Designing a minibinder against a phage tail protein

The target is a phage tail protein, or possibly one domain of it. Its binding site is mostly helical and mixes hydrophobic side chains with polar ones.

Target sequence: MSVLKNATGHFKDKLAGGLRKITVPEWKSDIYVKSAYSFATEQNIIKLQSEGKTVEALVETLIAKAMDPEGNAIFSKADKITLMTEVDPNVIIRVCADMNTPIDTLEDIGKNS

The starting binder has 64 residues and meets the site with two helices: SKKKKKKKLRKQLKILQRKMKDLLKRIDEVENNSGDEEEIERLFAEAIAPSRELFKVIAELYLN

A model of the two together, with the target as the first chain:
């Protein structure tokens, strides 16, 4: 019992320490984002951006990067059409920009205030 | 002015898109020739910063 509780608590603490919370009032939810993702994760997003497919790139960013507090994806490929057609694109734009704010930029803001 | 700022942002958007397109072209060339995975990863890493900046530029264009 106590070992299992400690093991689950450790994993939860590690994920919370490596995840940044983004509050999305329009969705009545918080989403979480890692500080960095693998190049495989970034690959499709970068390709879409280079092709000028802005809406698709935004939606694929949500699917690839938006996480729950445990670090599991909250959207899937099955959600792509719904996200592209039934969700306010201005909220998606804001969330994606926040998700992709570099760590150095966040530190610079803190230093200069 | 707002109009001048948006014109500058649209120019920056095009520069970022071209930079990423050029990097992806170089990745395609490496994949088709040597297939050197370390070089491919290095080139993708170069595209991360312009990719992140593009999200910022899009937000500035459409949310202001």
């Amino acid at each position: 019992m106590s070992v299992l509780k400690n093991a689950t608590g450790h994993f939860k603490d590690k994920l919370a320490g490596g995840l940044r919370k983004i509050t999305v009032p329009e969705w009545k939810s918080d989403i979480y984002v890692k500080s960095a993702y693998s190049f495989a994760t970034e690959q499709n997003i970068i390709k879409l951006q280079s092709e000028g497919k802005t809406v698709e790139a935004l939606v694929e960013t949500l699917i690839a990067k938006a996480m729950d507090p445990e670090g599991n994806a909250i959207f899937s490929k099955a959600d792509k059409i719904t996200l592209m057609t039934e969700v306010d694109p201005n909220v998606i734009i804001r969330v994606c920009a926040d998700m992709n704010t570099p760590i150095d930029t966040l530190e610079d803001i803190g230093k200069n205030s | 002015s707002k109009k001048k700022k948006k014109k500058k942002l649209r120019k920056q958007l095009k520069i970022l898109q071209r930079k990423m397109k050029d990097l992806l072209k170089r990745i395609d060339e490496v994949e088709n020739n040597s297939g050197d995975e370390e070089e491919i990863e290095r080139l993708f890493a170069e595209a991360i910063a312009p990719s992140r900046e593009l999200f910022k530029v899009i937000a500035e264009l459409y949310l202001n």

All structures and binding effects here, however believable, are computed and have not been measured. Each round makes two substitutions in the template, the best binder so far.

Problem: What happens with p.Lys21Thr and p.Ser51Gln?

Solution: Predicted affinity decreases sharply. Binder Ser51, in the second helix, rests on target Ile46 and hydrogen-bonds to target Gln49 through both backbone and side chain. Glutamine adds a bond to target Glu42 but loses the backbone bond, which may outweigh Thr21's new bond to the backbone of target Ser50.

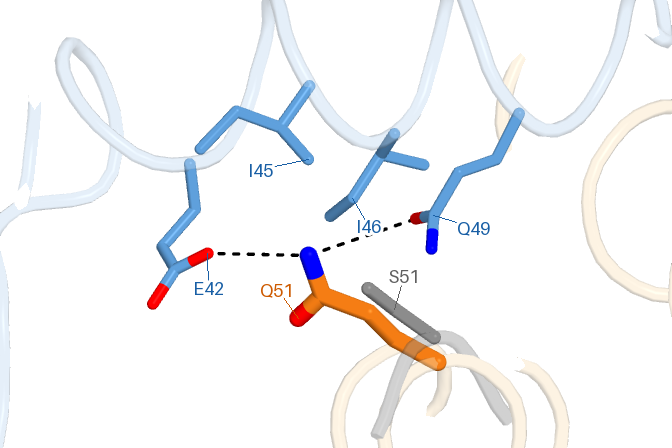
Binder p.Ser51Gln, old side chain gray and new orange, with target Glu42, Ile46 and Gln49 in blue. The close-ups each come from a single predicted structure, whose polar contacts are dashed; the text follows the consensus of the predictions, so the two can differ.

Problem: How do p.Gln17Leu and p.Ile58Thr fare?

Solution: The predicted effect is negative. Binder position 17 only grazes the target either way. Binder Ile58 lies against target Thr54 and Ile93, whereas the smaller, more polar threonine scarcely reaches Ile93, suggesting a cost in hydrophobic packing.

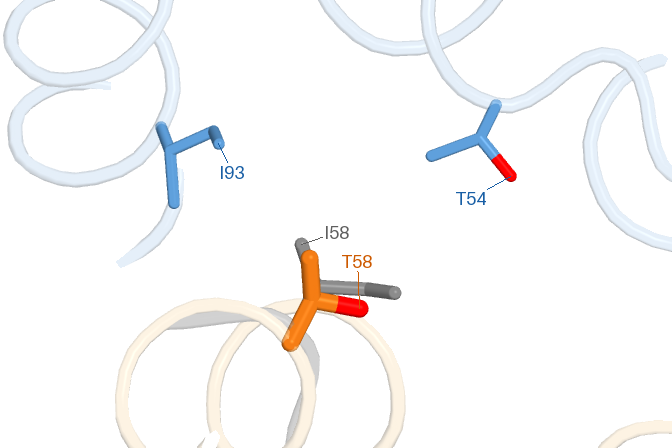
Binder p.Ile58Thr beside target Thr54 and Ile93.

Problem: What follows from p.Glu41Ala and p.Phe55Tyr?

Solution: There is a predicted loss. Alanine gives up most of binder Glu41's contact with target Phe39. Tyrosine hydrogen-bonds to target Thr61 and the backbone of Ala57 and Leu58, but leaves Ile45 and Asn100. Either substitution could be responsible.

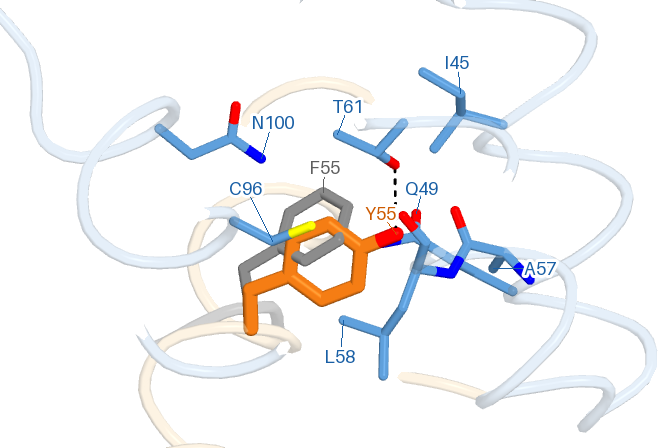
Binder p.Phe55Tyr among target Ile45, Ala57, Leu58, Thr61 and Asn100.

Problem: What about p.Glu46Gln with p.Leu54Ala?

Solution: Predicted affinity increases, and both substitutions enter the template. Binder position 46 has no lasting target contact in either form, and alanine largely withdraws from target Gln49, where leucine rested. Neighbouring binder Phe55 trades target Cys96 for Ala57. These contacts do not readily explain the result.

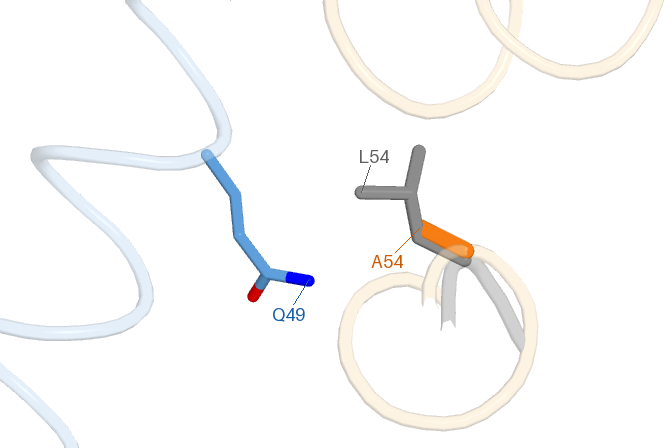
Binder p.Leu54Ala beside target Gln49.

Problem: What do p.Phe44Gln and p.Lys56Leu do?

Solution: They bring a predicted gain, and both are carried forward. Binder Phe44 touched target Phe39, Glu42, Gln43 and Ile46; glutamine keeps only Phe39. Binder Lys56 had no stable partner, while leucine settles on target Ala97. That hydrophobic contact may help, though the two substitutions are not separated.

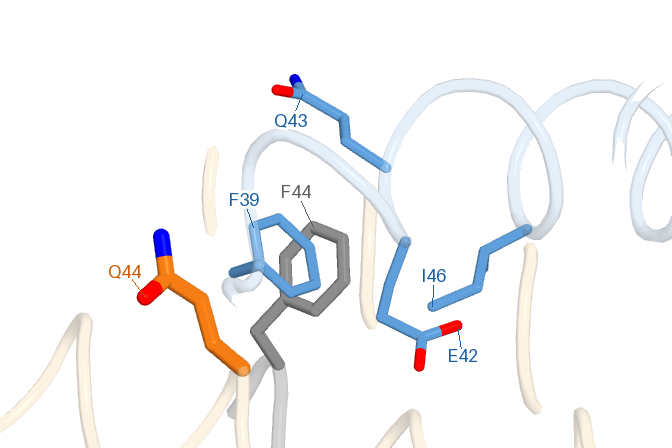
Binder p.Phe44Gln with target Phe39, Glu42, Gln43 and Ile46.

Problem: How does this template respond to p.Lys21Tyr and p.Phe55His?

Solution: Predicted affinity is about unchanged, so the template stays. Binder position 21 still just brushes target Ser50. Binder Phe55 nestles among target Ile45, Gln49, Ala57, Leu58 and Asn100. Histidine instead hydrogen-bonds to target Gln49, Thr61 and Asn100, perhaps compensating for lost hydrophobic contact.

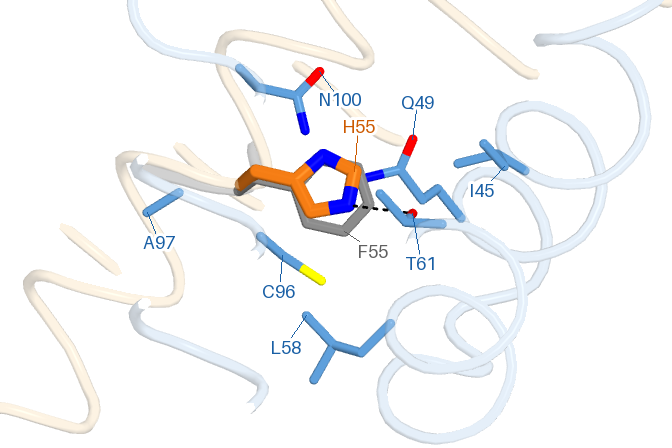
Binder p.Phe55His near target Gln49, Thr61, Cys96 and Asn100.

Problem: What comes of p.Phe55Ala with p.Leu63Ile?

Solution: Predicted affinity decreases. Of the ring's partners, alanine retains only target Asn100, and binder Ser51 loses its bonds to target Gln49. Binder Ile63 keeps target Ile93 and Arg94 but drops Asn90. Removing the ring looks like the greater disruption.

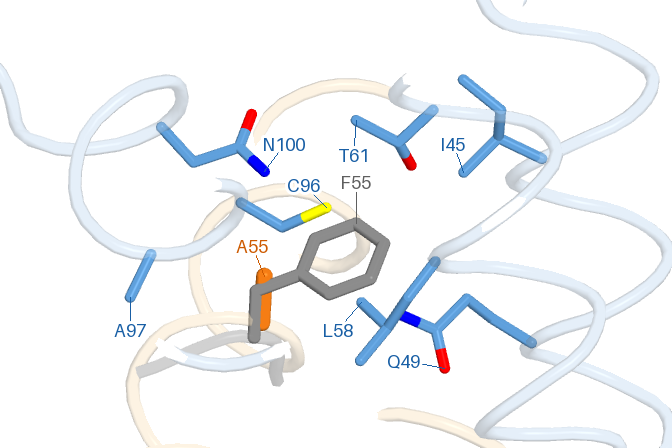
Binder p.Phe55Ala with target Ile45, Gln49, Leu58 and Asn100.

Problem: Where do p.Ser51Ile and p.Leu63Lys lead?

Solution: The predicted loss is large. Isoleucine lies against target Ile45, Ile46 and Gln49 but makes none of serine's hydrogen bonds. Lysine abandons leucine's contacts with target Asn90, Ile93 and Arg94. Polar bonding and packing disappear together, and both may matter.

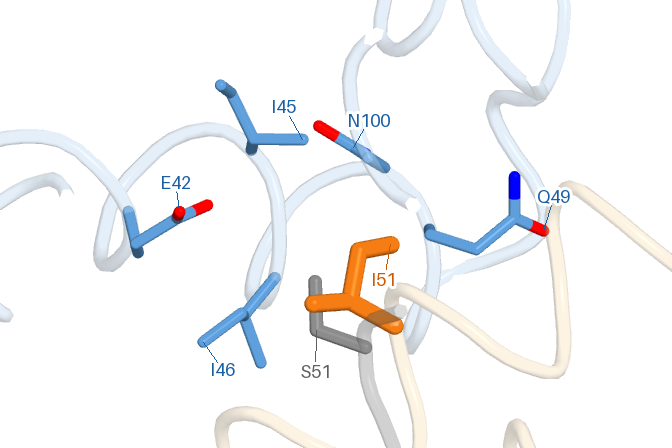
Binder p.Ser51Ile beside target Ile45, Ile46 and Gln49.

Problem: What should we expect from p.Leu24Tyr and p.Ile58Gln?

Solution: The predicted effect is strongly negative. In the first helix, tyrosine preserves leucine's contacts with target Ile46 and Lys47 and adds a bond to the backbone of Gln43. Binder Gln58, however, only skims target Thr54 and Ile93. As with threonine, a polar residue seems a poor replacement for this isoleucine, though tyrosine's bulk may also count.

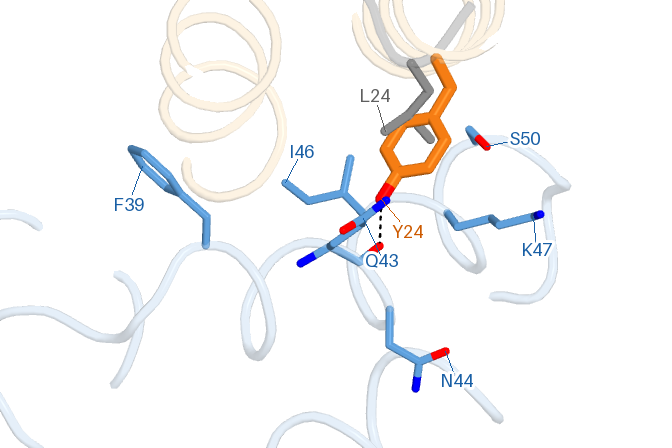
Binder p.Leu24Tyr with target Gln43, Ile46 and Lys47.

Problem: How do p.Lys21Pro and p.Leu56Pro fare?

Solution: The pair gives a predicted loss. Binder Pro21 makes closer contact with target Ser50, but Pro56 nearly loses target Ala97, and binder Ile58 leaves target Ile93. Proline lacks the backbone hydrogen that helices use for bonding, so it may disturb both helices.

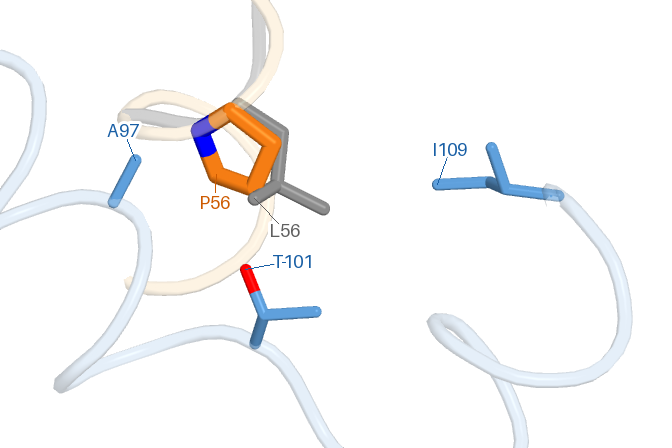
Binder p.Leu56Pro near target Ala97 and Thr101.

Problem: What happens with p.Phe55Leu and p.Leu56Gly?

Solution: Predicted affinity decreases. Binder Leu55 touches target Cys96, Ala97 and Asn100 but misses Ile45, Gln49, Ala57 and Leu58, which the ring reached. Glycine forfeits binder Leu56's contact with target Ala97 and may also loosen the helix.

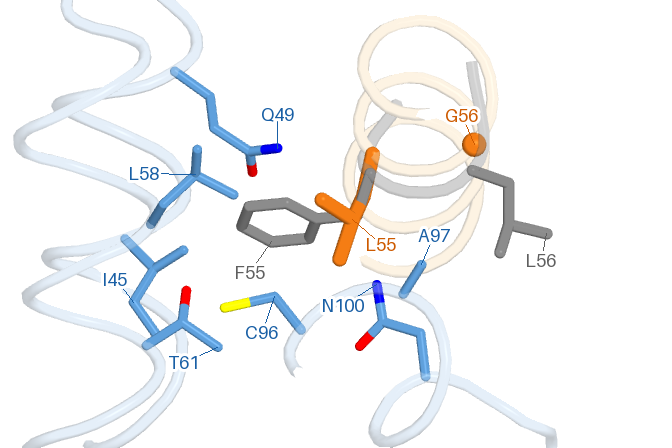
Binder p.Phe55Leu and p.Leu56Gly with target Ile45, Gln49, Cys96, Ala97 and Asn100.

Problem: What about p.Leu24Glu with p.Tyr62Met?

Solution: Their predicted effect is negative. Methionine maintains tyrosine's contact with target Ile93. Glutamate exchanges leucine's packing against target Ile46 and Lys47 for a hydrogen bond to Ser50, probably an unfavorable trade beside a hydrophobic surface.

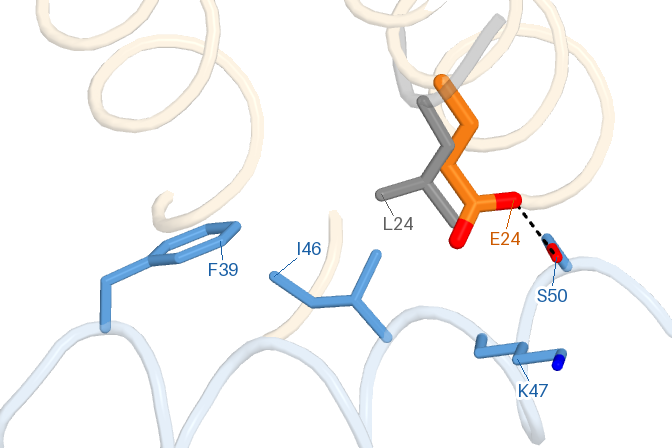
Binder p.Leu24Glu beside target Ile46, Lys47 and Ser50.

Problem: What do p.Met20Gly and p.Gln44Glu do?

Solution: A predicted loss follows. Binder position 44 touches target Phe39 either way. Binder Met20 covered target Ile46 and Gln49, while glycine hardly reaches the target, so the missing side chain is a plausible cause.

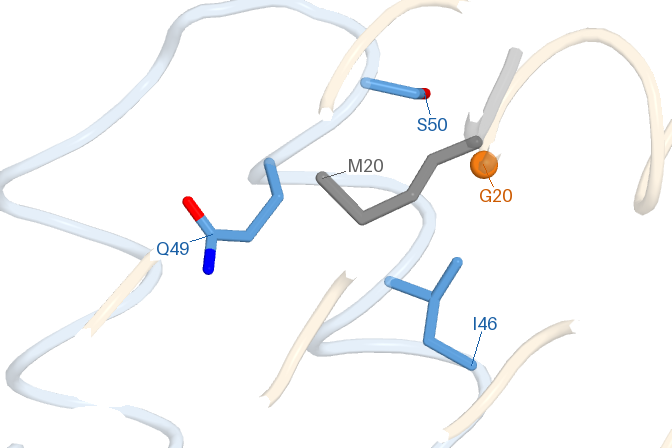
Binder p.Met20Gly near target Ile46, Gln49 and Ser50.

Problem: How does the template respond to p.Ser51Thr and p.Phe55Asn?

Solution: Predicted affinity decreases greatly. Threonine stays on target Ile46 but, despite its hydroxyl, loses serine's bonds to Gln49. Asparagine makes only glancing contacts where phenylalanine was well seated. Unlike histidine, it forms no compensating hydrogen bonds.

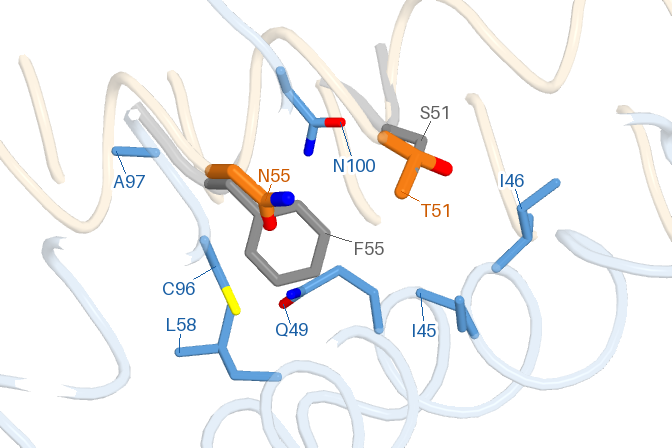
Binder p.Phe55Asn and p.Ser51Thr with target Ile46, Gln49, Leu58 and Asn100.

Problem: What comes of p.Ala54Trp with p.Leu63Glu?

Solution: The predicted effect is roughly neutral, and neither is kept. Tryptophan extends beyond alanine's reach, onto target Gln49, Thr54, Ala57 and Leu58. Glutamate loses leucine's hold on target Asn90, Ile93 and Arg94, with no lasting salt bridge to the arginine. The effects may cancel, or both may be small.

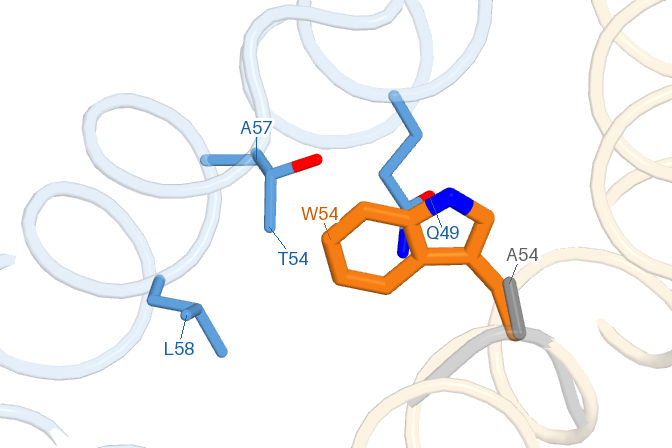
Binder p.Ala54Trp among target Gln49, Thr54, Ala57 and Leu58.

Problem: Where do p.Leu24Asn and p.Phe55Trp lead?

Solution: They produce a large predicted loss. Asparagine, like glutamate, bonds to target Ser50 and leaves Ile46 and Lys47. Tryptophan keeps phenylalanine's partners except target Ile45, while binder Arg52 and Leu56 lose their packing against target Asn100 and Ala97, respectively. The larger ring may displace its neighbours.

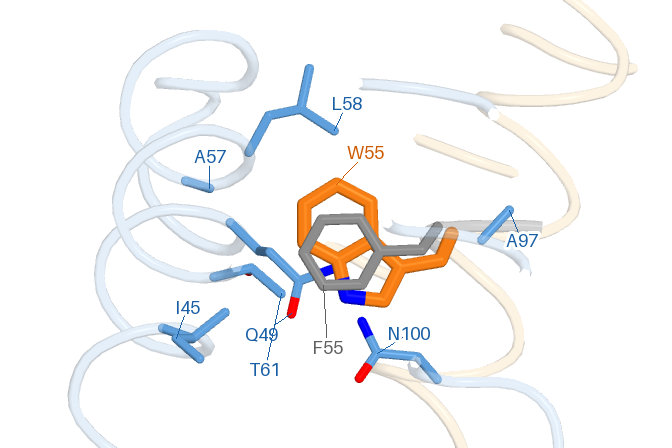
Binder p.Phe55Trp with target Ile45, Gln49, Ala97 and Asn100.

The best design overall carries p.Phe44Gln, p.Glu46Gln, p.Leu54Ala and p.Lys56Leu. It shows a large predicted gain over the start, and its interface is modelled with confidence.

Final sequence: SKKKKKKKLRKQLKILQRKMKDLLKRIDEVENNSGDEEEIERLQAQAIAPSREAFLVIAELYLN

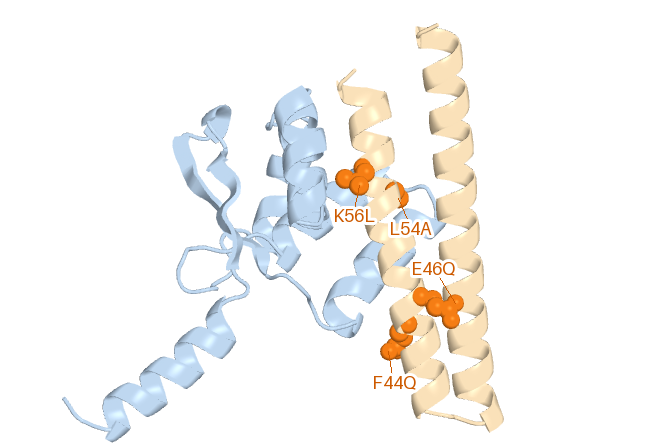
The final complex, target pale blue and binder pale orange, with side chains that differ from the start as orange spheres.

What, then, does this target want? Because substitutions come in pairs, preferences at single positions are inferences. At the centre, the predictions favor a small serine at binder position 51, hydrogen-bonded to target Gln49; every round replacing it gives a large predicted loss. At position 55 they favor phenylalanine, spanning target Ile45, Gln49, Ala57, Leu58 and Asn100, with histidine the only alternative tried that holds level.

Around that centre, they favor hydrophobic binder side chains: Met20 and Leu24 on target Ile46, Leu56 on target Ala97, and Ile58 on target Thr54 and Ile93. Binder Tyr62 and Leu63 also cover target Ile93, though their importance is less clear. Glutamine suffices at binder position 44, against target Phe39, and alanine at position 54.

The predictions argue against polar replacements at binder positions 24 and 58, against glycine or proline at helical contact positions, and against assuming that a new hydrogen bond will repay lost packing.